# Nanobody design against the LigA subunit domain-containing protein of a Chromatiales extradiol ring-cleavage dioxygenase (LigAB)

Target: MTRLIELLKRLGADAKLAEVYKRNPQKVMEETGLNKEEMMLLKEGDTKKLKDATGLGSLKKTNIIVKAYDQ

Starting nanobody (both chains are numbered sequentially): QVQLQESGGGLVQAGGSLRLSCAASGSDLSYLAMGWYRQAPGKQRELVAHSSVLGSTKYADSVKGRFTISRDNAKNTVYLQMNSLKPEDTAVYYCNARDLLQPNPDPQYWGQGTQVTVSS

Predicted structure:
Amino acid sequence: MTRLIELLKRLGADAKLAEVYKRNPQKVMEETGLNKEEMMLLKEGDTKKLKDATGLGSLKKTNIIVKAYDQ
Amino acid sequence: QVQLQESGGGLVQAGGSLRLSCAASGSDLSYLAMGWYRQAPGKQRELVAHSSVLGSTKYADSVKGRFTISRDNAKNTVYLQMNSLKPEDTAVYYCNARDLLQPNPDPQYWGQGTQVTVSS
């Protein structure tokens, strides 16, 4: 889960990366080196499962859902 | 546009070590997926080592345990530490980058190459 934790933190801190993720989430997941389990967790977008798997206490839906699907 | 400059190649005896450097400009290394490739005379260019944007690594089987790819984001530079060198490691080594911020199609950028020669 190390890469998923790092990606989630960067998506919250880096507007350039968040914009690329919004437009092309598959490219971001592949090029940042997430494994299949990490990609599945992120694609599902379940904030509770993500918090449980990563231990991140401040994870917000808007960082994940809005950045991935906002148009 | 990303520009890549390799350095650190040379002549070394079998069993020796070299460290290659690849300095990137035109984009922040923290957005680049980086790789080292090599091409020996008469052979196709092959992947040696790859580092994802967040630092996940992959290596060719022929170099696992001997070569290490690493990053220094502050210097915008990627390294290839090559230990226990063998004559079959003799090749021109190329640095490669893919820029995560570029739209599709996703261009690759290449350095000019640095010669590594391993003598027995």

All structures and effects here come from computational predictions compared with one another, and none is measured.

## Round 1: Y31K, G55A, L100F

In silico, this variant's affinity falls far below that of the starting design, our template. No reliable pose emerges. In the template, binder Tyr31 hydrogen-bonds to target Asp14, the Gly55 backbone bonds to target Arg3, and Leu100 rests against target Leu17, Lys27, Val28 and Glu31. Phenylalanine may be too bulky there, but any of the replacements could be responsible.

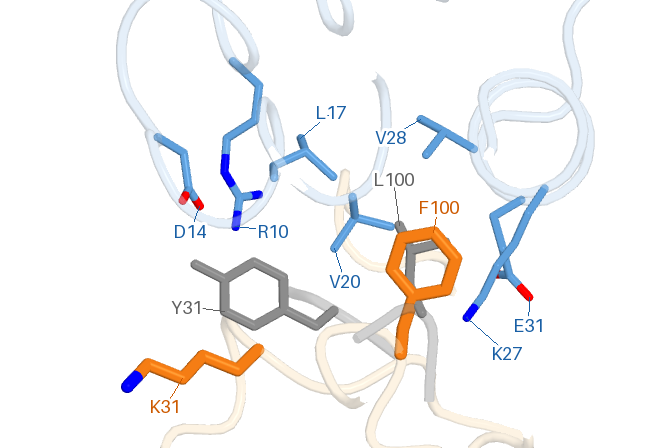
L100F and Y31K near target Asp14, Lys27 and Val28, with old side chains gray, new ones orange and target residues blue. In every panel, a dashed line is a polar contact in that particular model; the text goes by what most predictions agree on, which may be fewer bonds.

## Round 2: Y31R, R98L, L101I

Together, these replacements are predicted to weaken binding severely, and the complex cannot be placed with confidence. Leucine cannot make binder Arg98's salt bridge to target Glu31, and isoleucine reshapes the side chain touching target Lys16. Arginine could in principle pair with target Asp14, but that does not rescue this combination.

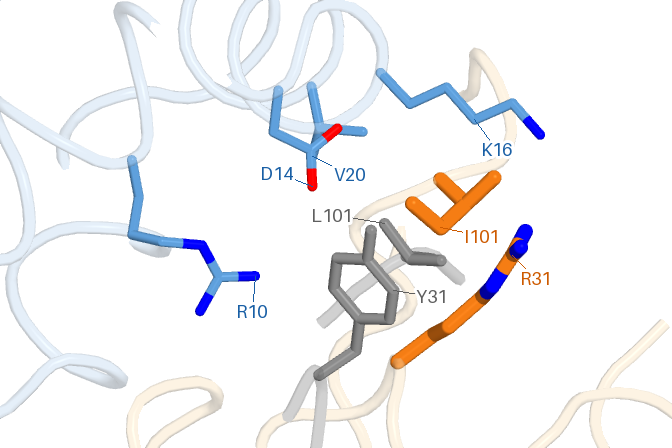
L101I and Y31R near target Asp14 and Lys16.

## Round 3: Y31R, S56P, L101G

This variant will presumably bind far more weakly than the template. Its pose is unresolved. Besides losing Tyr31, the binder gives up the Leu101 side chain and Ser56, which hydrogen-bonds to target Arg3 and the Gly33 backbone. Proline may also distort CDR2.

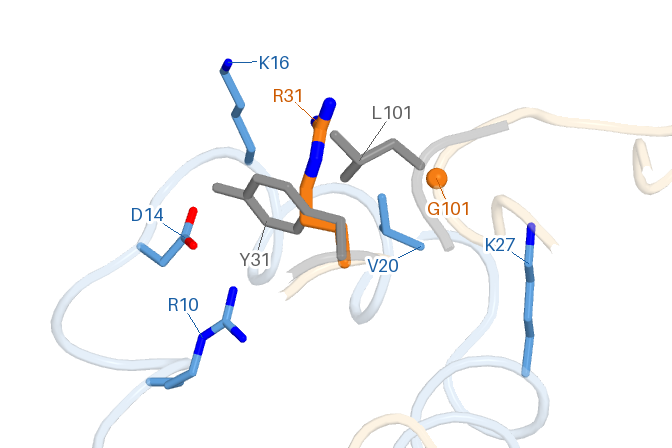
Y31R and L101G, overlaid on the template's pose, near target Asp14 and Lys16.

## Round 4: L54A, S56Q, L100Y

The modelled complex holds together much less tightly than the template's, with no dependable geometry. Binder Leu54 normally lies against target Glu6, Leu7 and Thr32, a surface that alanine is probably too short to cover. Meanwhile, position 100 receives a large polar ring and position 56 a longer side chain.

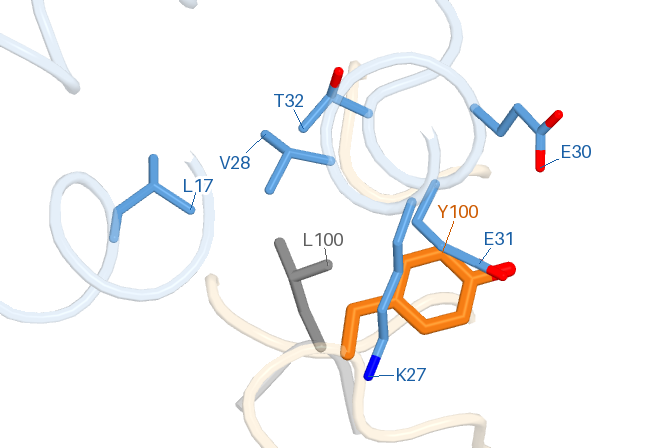
L100Y, overlaid on the template's pose, near target Lys27, Val28 and Glu31.

## Round 5: Y31V, L54F, Q102K

Relative to the template, these replacements seem to strongly disfavor complex formation in the prediction. Without a trustworthy pose, I can only suggest reasons: valine cannot hydrogen-bond to target Asp14 as tyrosine does, phenylalanine may crowd Leu54's site, and lysine puts a positive charge near target Lys27.

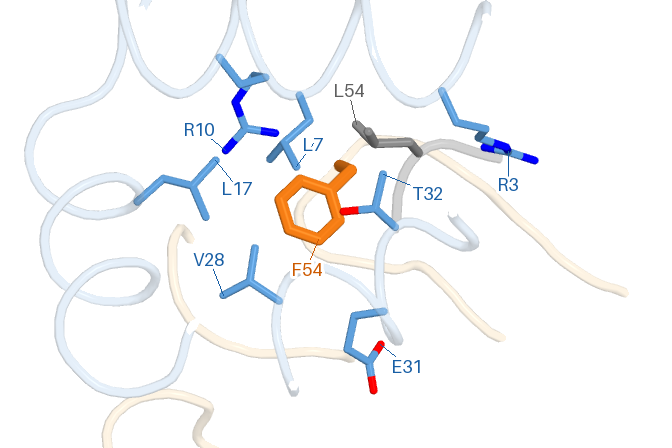
L54F near target Arg3, Leu7 and Thr32.

## Round 6: R98N, L100D, L101Y

With these replacements, the binder is predicted to hold the target far less tightly. No convincing pose forms. The binder loses its salt bridge to target Glu31, and Asp100 would bring a negative charge to a partly hydrophobic patch beside that same glutamate. Tyr101 adds bulk next door.

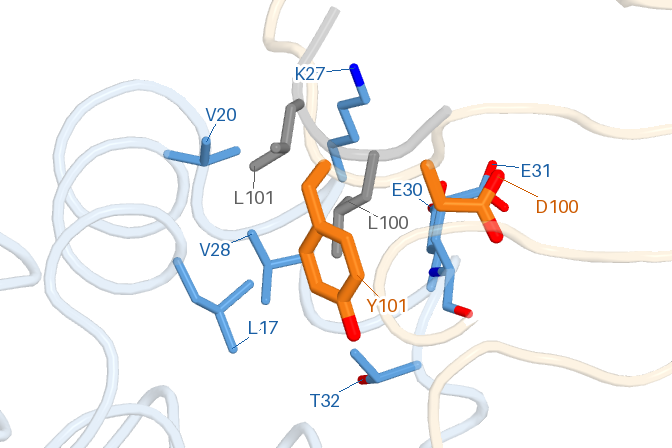
L100D and L101Y, overlaid on the template's pose, near target Val20, Val28 and Glu31.

## Round 7: S30E, S56E, D99Q

Computed affinity declines relative to the template. Binder Glu56 forms a salt bridge with target Arg3, and Gln99 gains a backbone hydrogen bond to target Lys27. However, position 56 loses its bond to target Gly33, and position 30 loses its backbone bond to target Arg10. Those losses may outweigh the charge pair, since exposed salt bridges often add little.

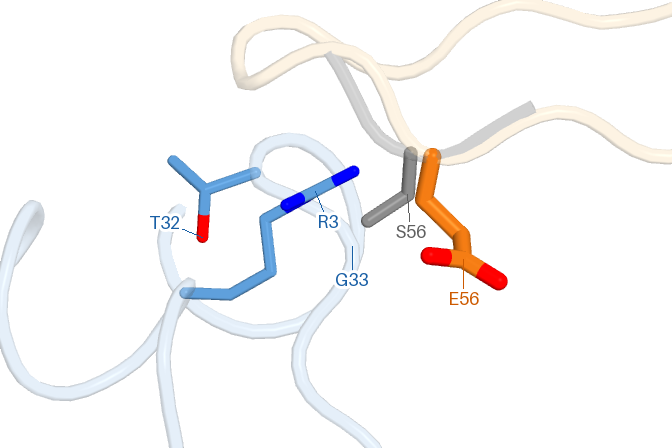
S56E near target Arg3, Thr32 and Gly33.

## Round 8: S56V, N104D, P107R

This set is predicted to improve binding and becomes the template. Binder Val56 trades serine's hydrogen bonds for packing against target Arg3 and Gly33, plausibly using the nonpolar stem of the arginine. Binder Leu54 also settles against Arg3, Arg98 packs against target Glu31, and Asp99 makes a backbone bond to target Lys27, although Leu100 leaves target Leu17.

Binder Asp104 only grazes the target and Arg107 makes no lasting contact. Valine is thus the likeliest contributor, though it is not isolated.

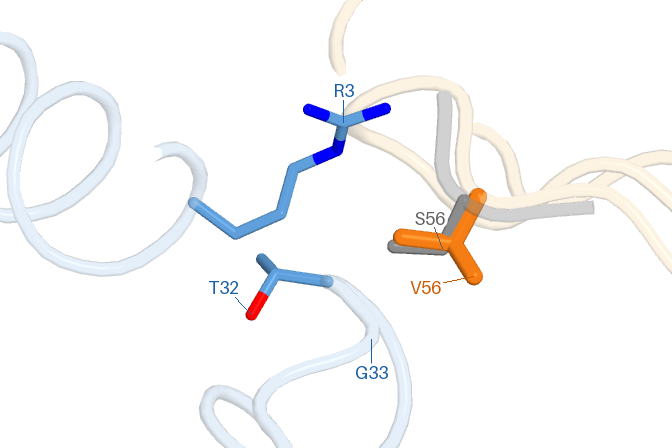
S56V near target Arg3, Thr32 and Gly33.

## Round 9: S30K, A33T, Q108P

This variant is expected to bind on par with the template, which stays. Binder Thr33 adds a hydrogen bond to target Glu31, which alanine scarcely reaches, and Lys30 leans on target Arg10 while keeping the backbone bond.

Pro108 stays off the target, but CDR3's contacts shift. Binder Pro105 and Asp106 engage target Lys27, Asp99 and Gln102 lose their backbone bonds to it, and Asp106 approaches the like-charged target Glu31. Gains and losses may cancel.

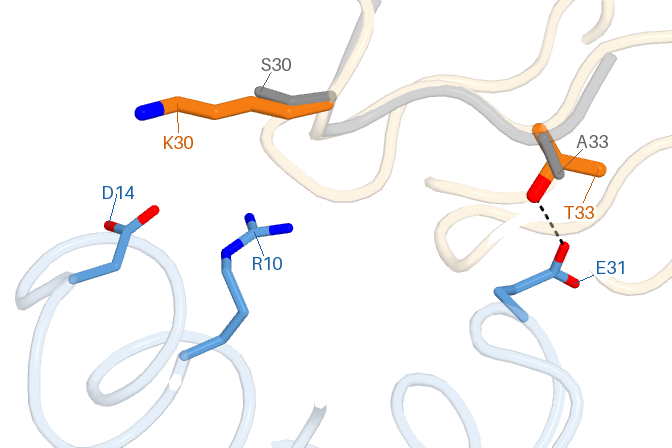
S30K and A33T near target Arg10 and Glu31.

## Round 10: Y31D, S52V, L54V

The predicted complex is much weaker than the template's, and its arrangement is uncertain. Binder Asp31 would face the like-charged target Asp14. Val52 lacks the hydroxyl that Ser52 can offer the backbone of target Thr32, and Val54 has less reach than leucine.

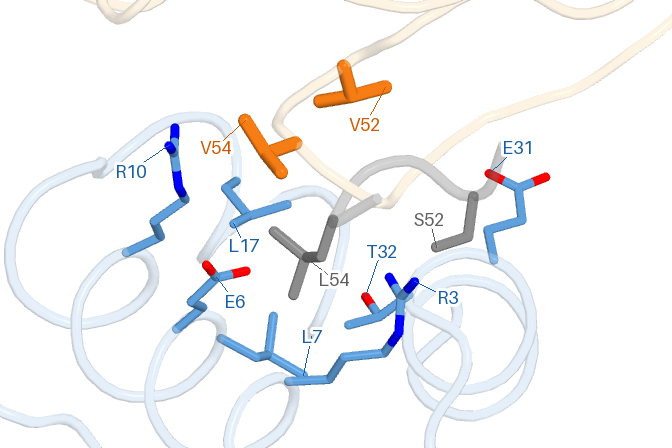
L54V and S52V near target Glu6, Leu7 and Thr32.

## Round 11: Y31N, V56D, L101M

In the model, these replacements seem to disfavor complex formation relative to the template. Binder Asn31 bonds to target Arg10 instead of Asp14. Asp56 forms a salt bridge with target Arg3 but loses Gly33, echoing round 7. Met101 touches both Lys16 and Leu17 of the target, while binder Leu100 shifts from target Lys27 and Glu31 toward Leu17 and Thr32. The new contacts apparently fail to make up for the old.

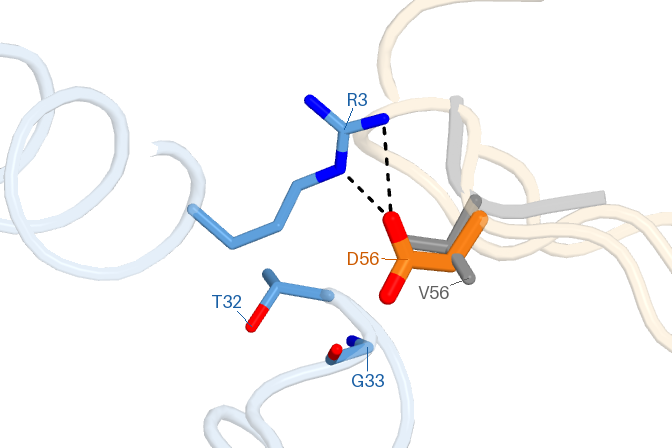
V56D near target Arg3, Thr32 and Gly33.

## Round 12: S52K, V53G, L101H

With this trio, the modelled binder appears to bind far less tightly and finds no settled position. In the template, binder Val53 packs against target Glu31 and Thr32 and shares a backbone hydrogen bond with Glu31. Glycine removes that packing and may loosen the loop. Lys52 is probably too long for serine's place, and His101 makes the contact with target Lys16 more polar.

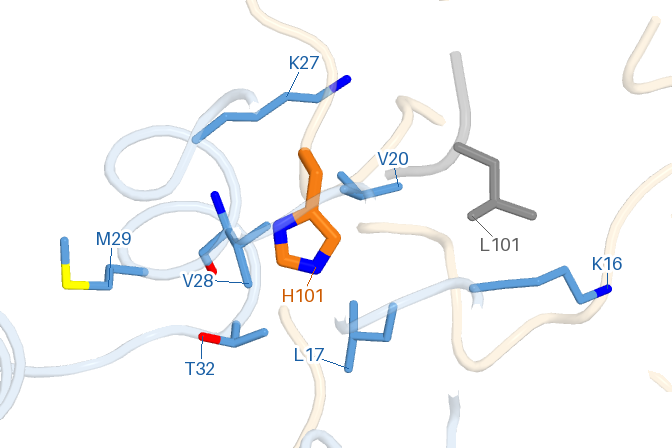
L101H, overlaid on the template's pose, near target Lys16, Leu17 and Val20.

## Round 13: L100A, L101R, Q102S

In silico, affinity drops steeply from the template's, leaving no credible pose. The binder's CDR3 loses both leucines: alanine would leave target Val28 less covered, and arginine may repel target Lys16. Gln102 bonds to target Lys27 through backbone, so serine's effect is harder to judge.

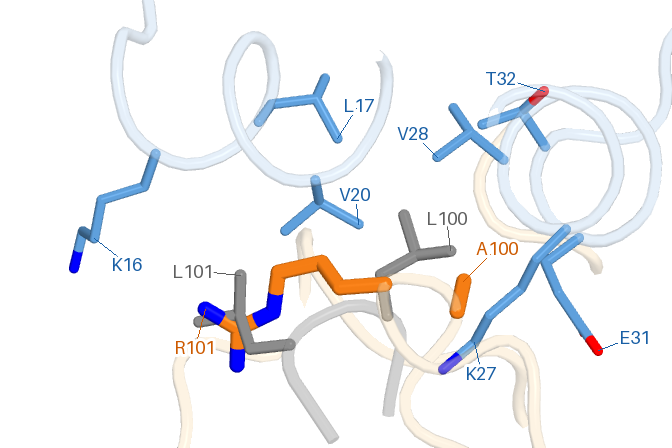
L100A and L101R, overlaid on the template's pose, near target Lys16, Lys27 and Val28.

## Round 14: V56S, Q102N, P103E

These replacements are predicted to weaken binding. Binder Ser56 regains its hydrogen bond to target Arg3, but the packing of positions 54 and 56 against that arginine disappears. This fits a benefit from valine, though CDR3 changes too: Asn102 loses the bond to target Lys27, Pro105 moves against that lysine, and Glu103 makes no persistent contact.

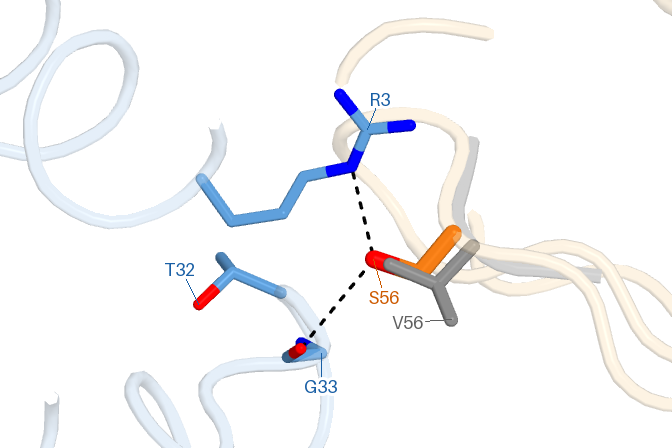
V56S near target Arg3, Thr32 and Gly33.

## Round 15: S30K, A33T, Q102A

This variant is expected to bind more strongly than the template, and replaces it. Binder Thr33 again hydrogen-bonds to target Glu31, and Lys30 keeps the backbone bond to target Arg10. Binder Leu100 now reaches target Val20, and Pro105 rests on target Lys27. In exchange, positions 99 and 102 lose their backbone bonds to Lys27, while binder Arg98 comes near that like charge and packs less against Glu31.

Round 9 shares S30K and A33T, so the difference lies in gaining Ala102, keeping Gln108, or both. Alanine makes no steady contact, so any benefit is probably indirect, through loop shape.

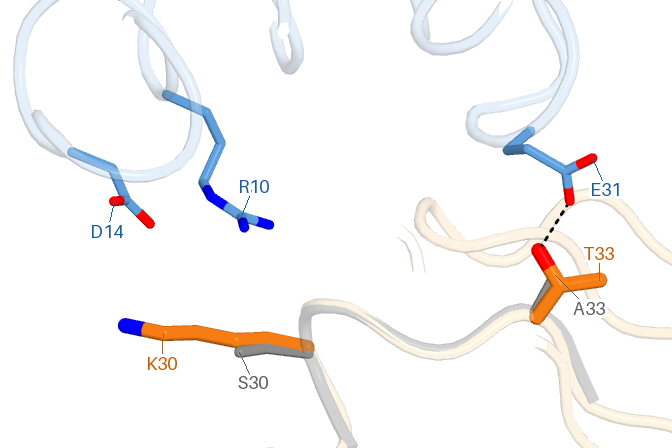
S30K and A33T near target Arg10, Asp14 and Glu31.

## Round 16: K30R, Y31K, S52N

The computed complex binds much less tightly than the template's and has no well-defined pose. Arginine retains the charge at binder position 30, but Lys31 removes the ring lying on target Asp14, and Asn52 may be too large beside target Thr32.

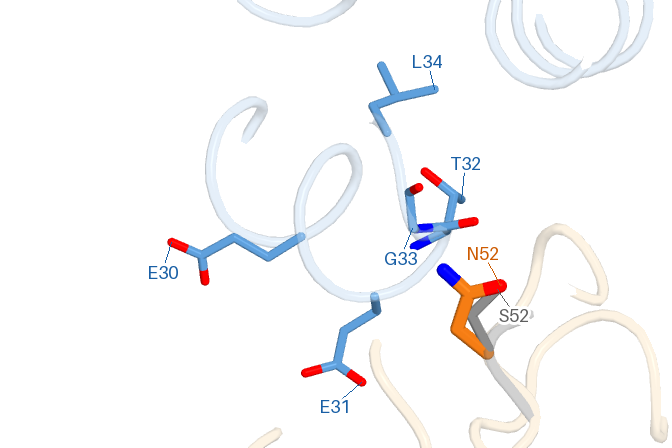
S52N, overlaid on the template's pose, near target Glu31, Thr32 and Gly33.

## Round 17: D28P, T33S, V53I

Relative to the template, these replacements are predicted to strongly disfavor complex formation, yet the contacts change little. Binder Ser33 still bonds to target Glu31. Ile53 keeps the backbone bond and its contact with target Thr32, losing only the packing against Glu31, and Tyr31 gains target Lys16. Position 28 stays off the target, though proline could strain CDR1. The contacts do not explain so large a drop.

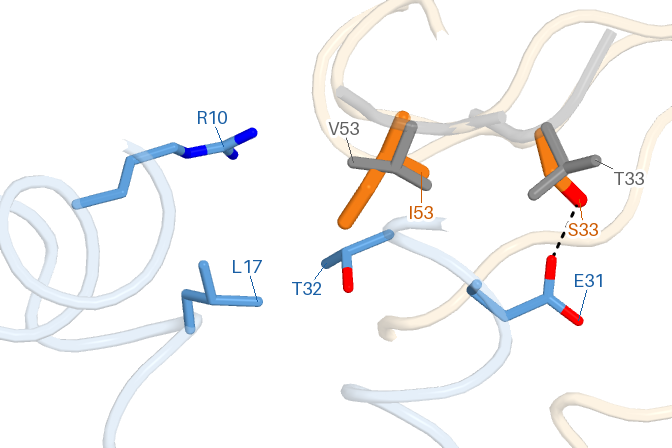
V53I and T33S near target Glu31 and Thr32.

## What this target wants from a binder

The best design comes from round 15 and carries S30K, A33T, S56V, Q102A, N104D and P107R. Its predicted binding is far better than the starting design's, with moderate confidence in the interface.

Final sequence: QVQLQESGGGLVQAGGSLRLSCAASGSDLKYLTMGWYRQAPGKQRELVAHSSVLGVTKYADSVKGRFTISRDNAKNTVYLQMNSLKPEDTAVYYCNARDLLAPDPDRQYWGQGTQVTVSS

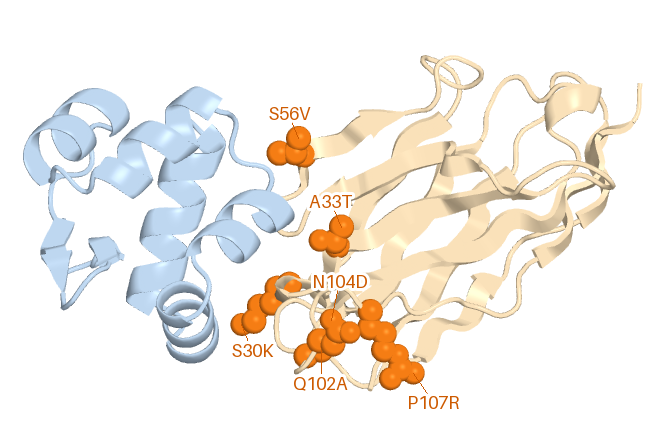
The final complex, with the target pale blue, the binder pale orange and side chains that differ from the start as orange spheres.

The predictions favor aliphatic side chains against the target's helices, including the stems of its charged residues. Binder Leu54 and Val56 cover target Arg3, with Leu54 extending to Glu6, Leu7 and Thr32. Binder Leu100 covers target Val20, Lys27, Val28 and Glu31, and Leu101 meets target Lys16.

Target Glu31 and Thr32 form the polar center. The favored binder meets them with a small hydroxyl residue at 52, valine at 53, threonine at 33 and arginine at 98. At the edges, binder Tyr31 holds target Asp14, the backbone at 30 holds target Arg10, and Pro105 and Asp106 engage target Lys27.

The predictions argue against replacing binder Tyr31, Ser52, Val53, Leu54, Arg98, Leu100 or Leu101, and against an acid at 56, even though it pairs with target Arg3. Every variant changes several residues at once, so these preferences are inferred from combinations.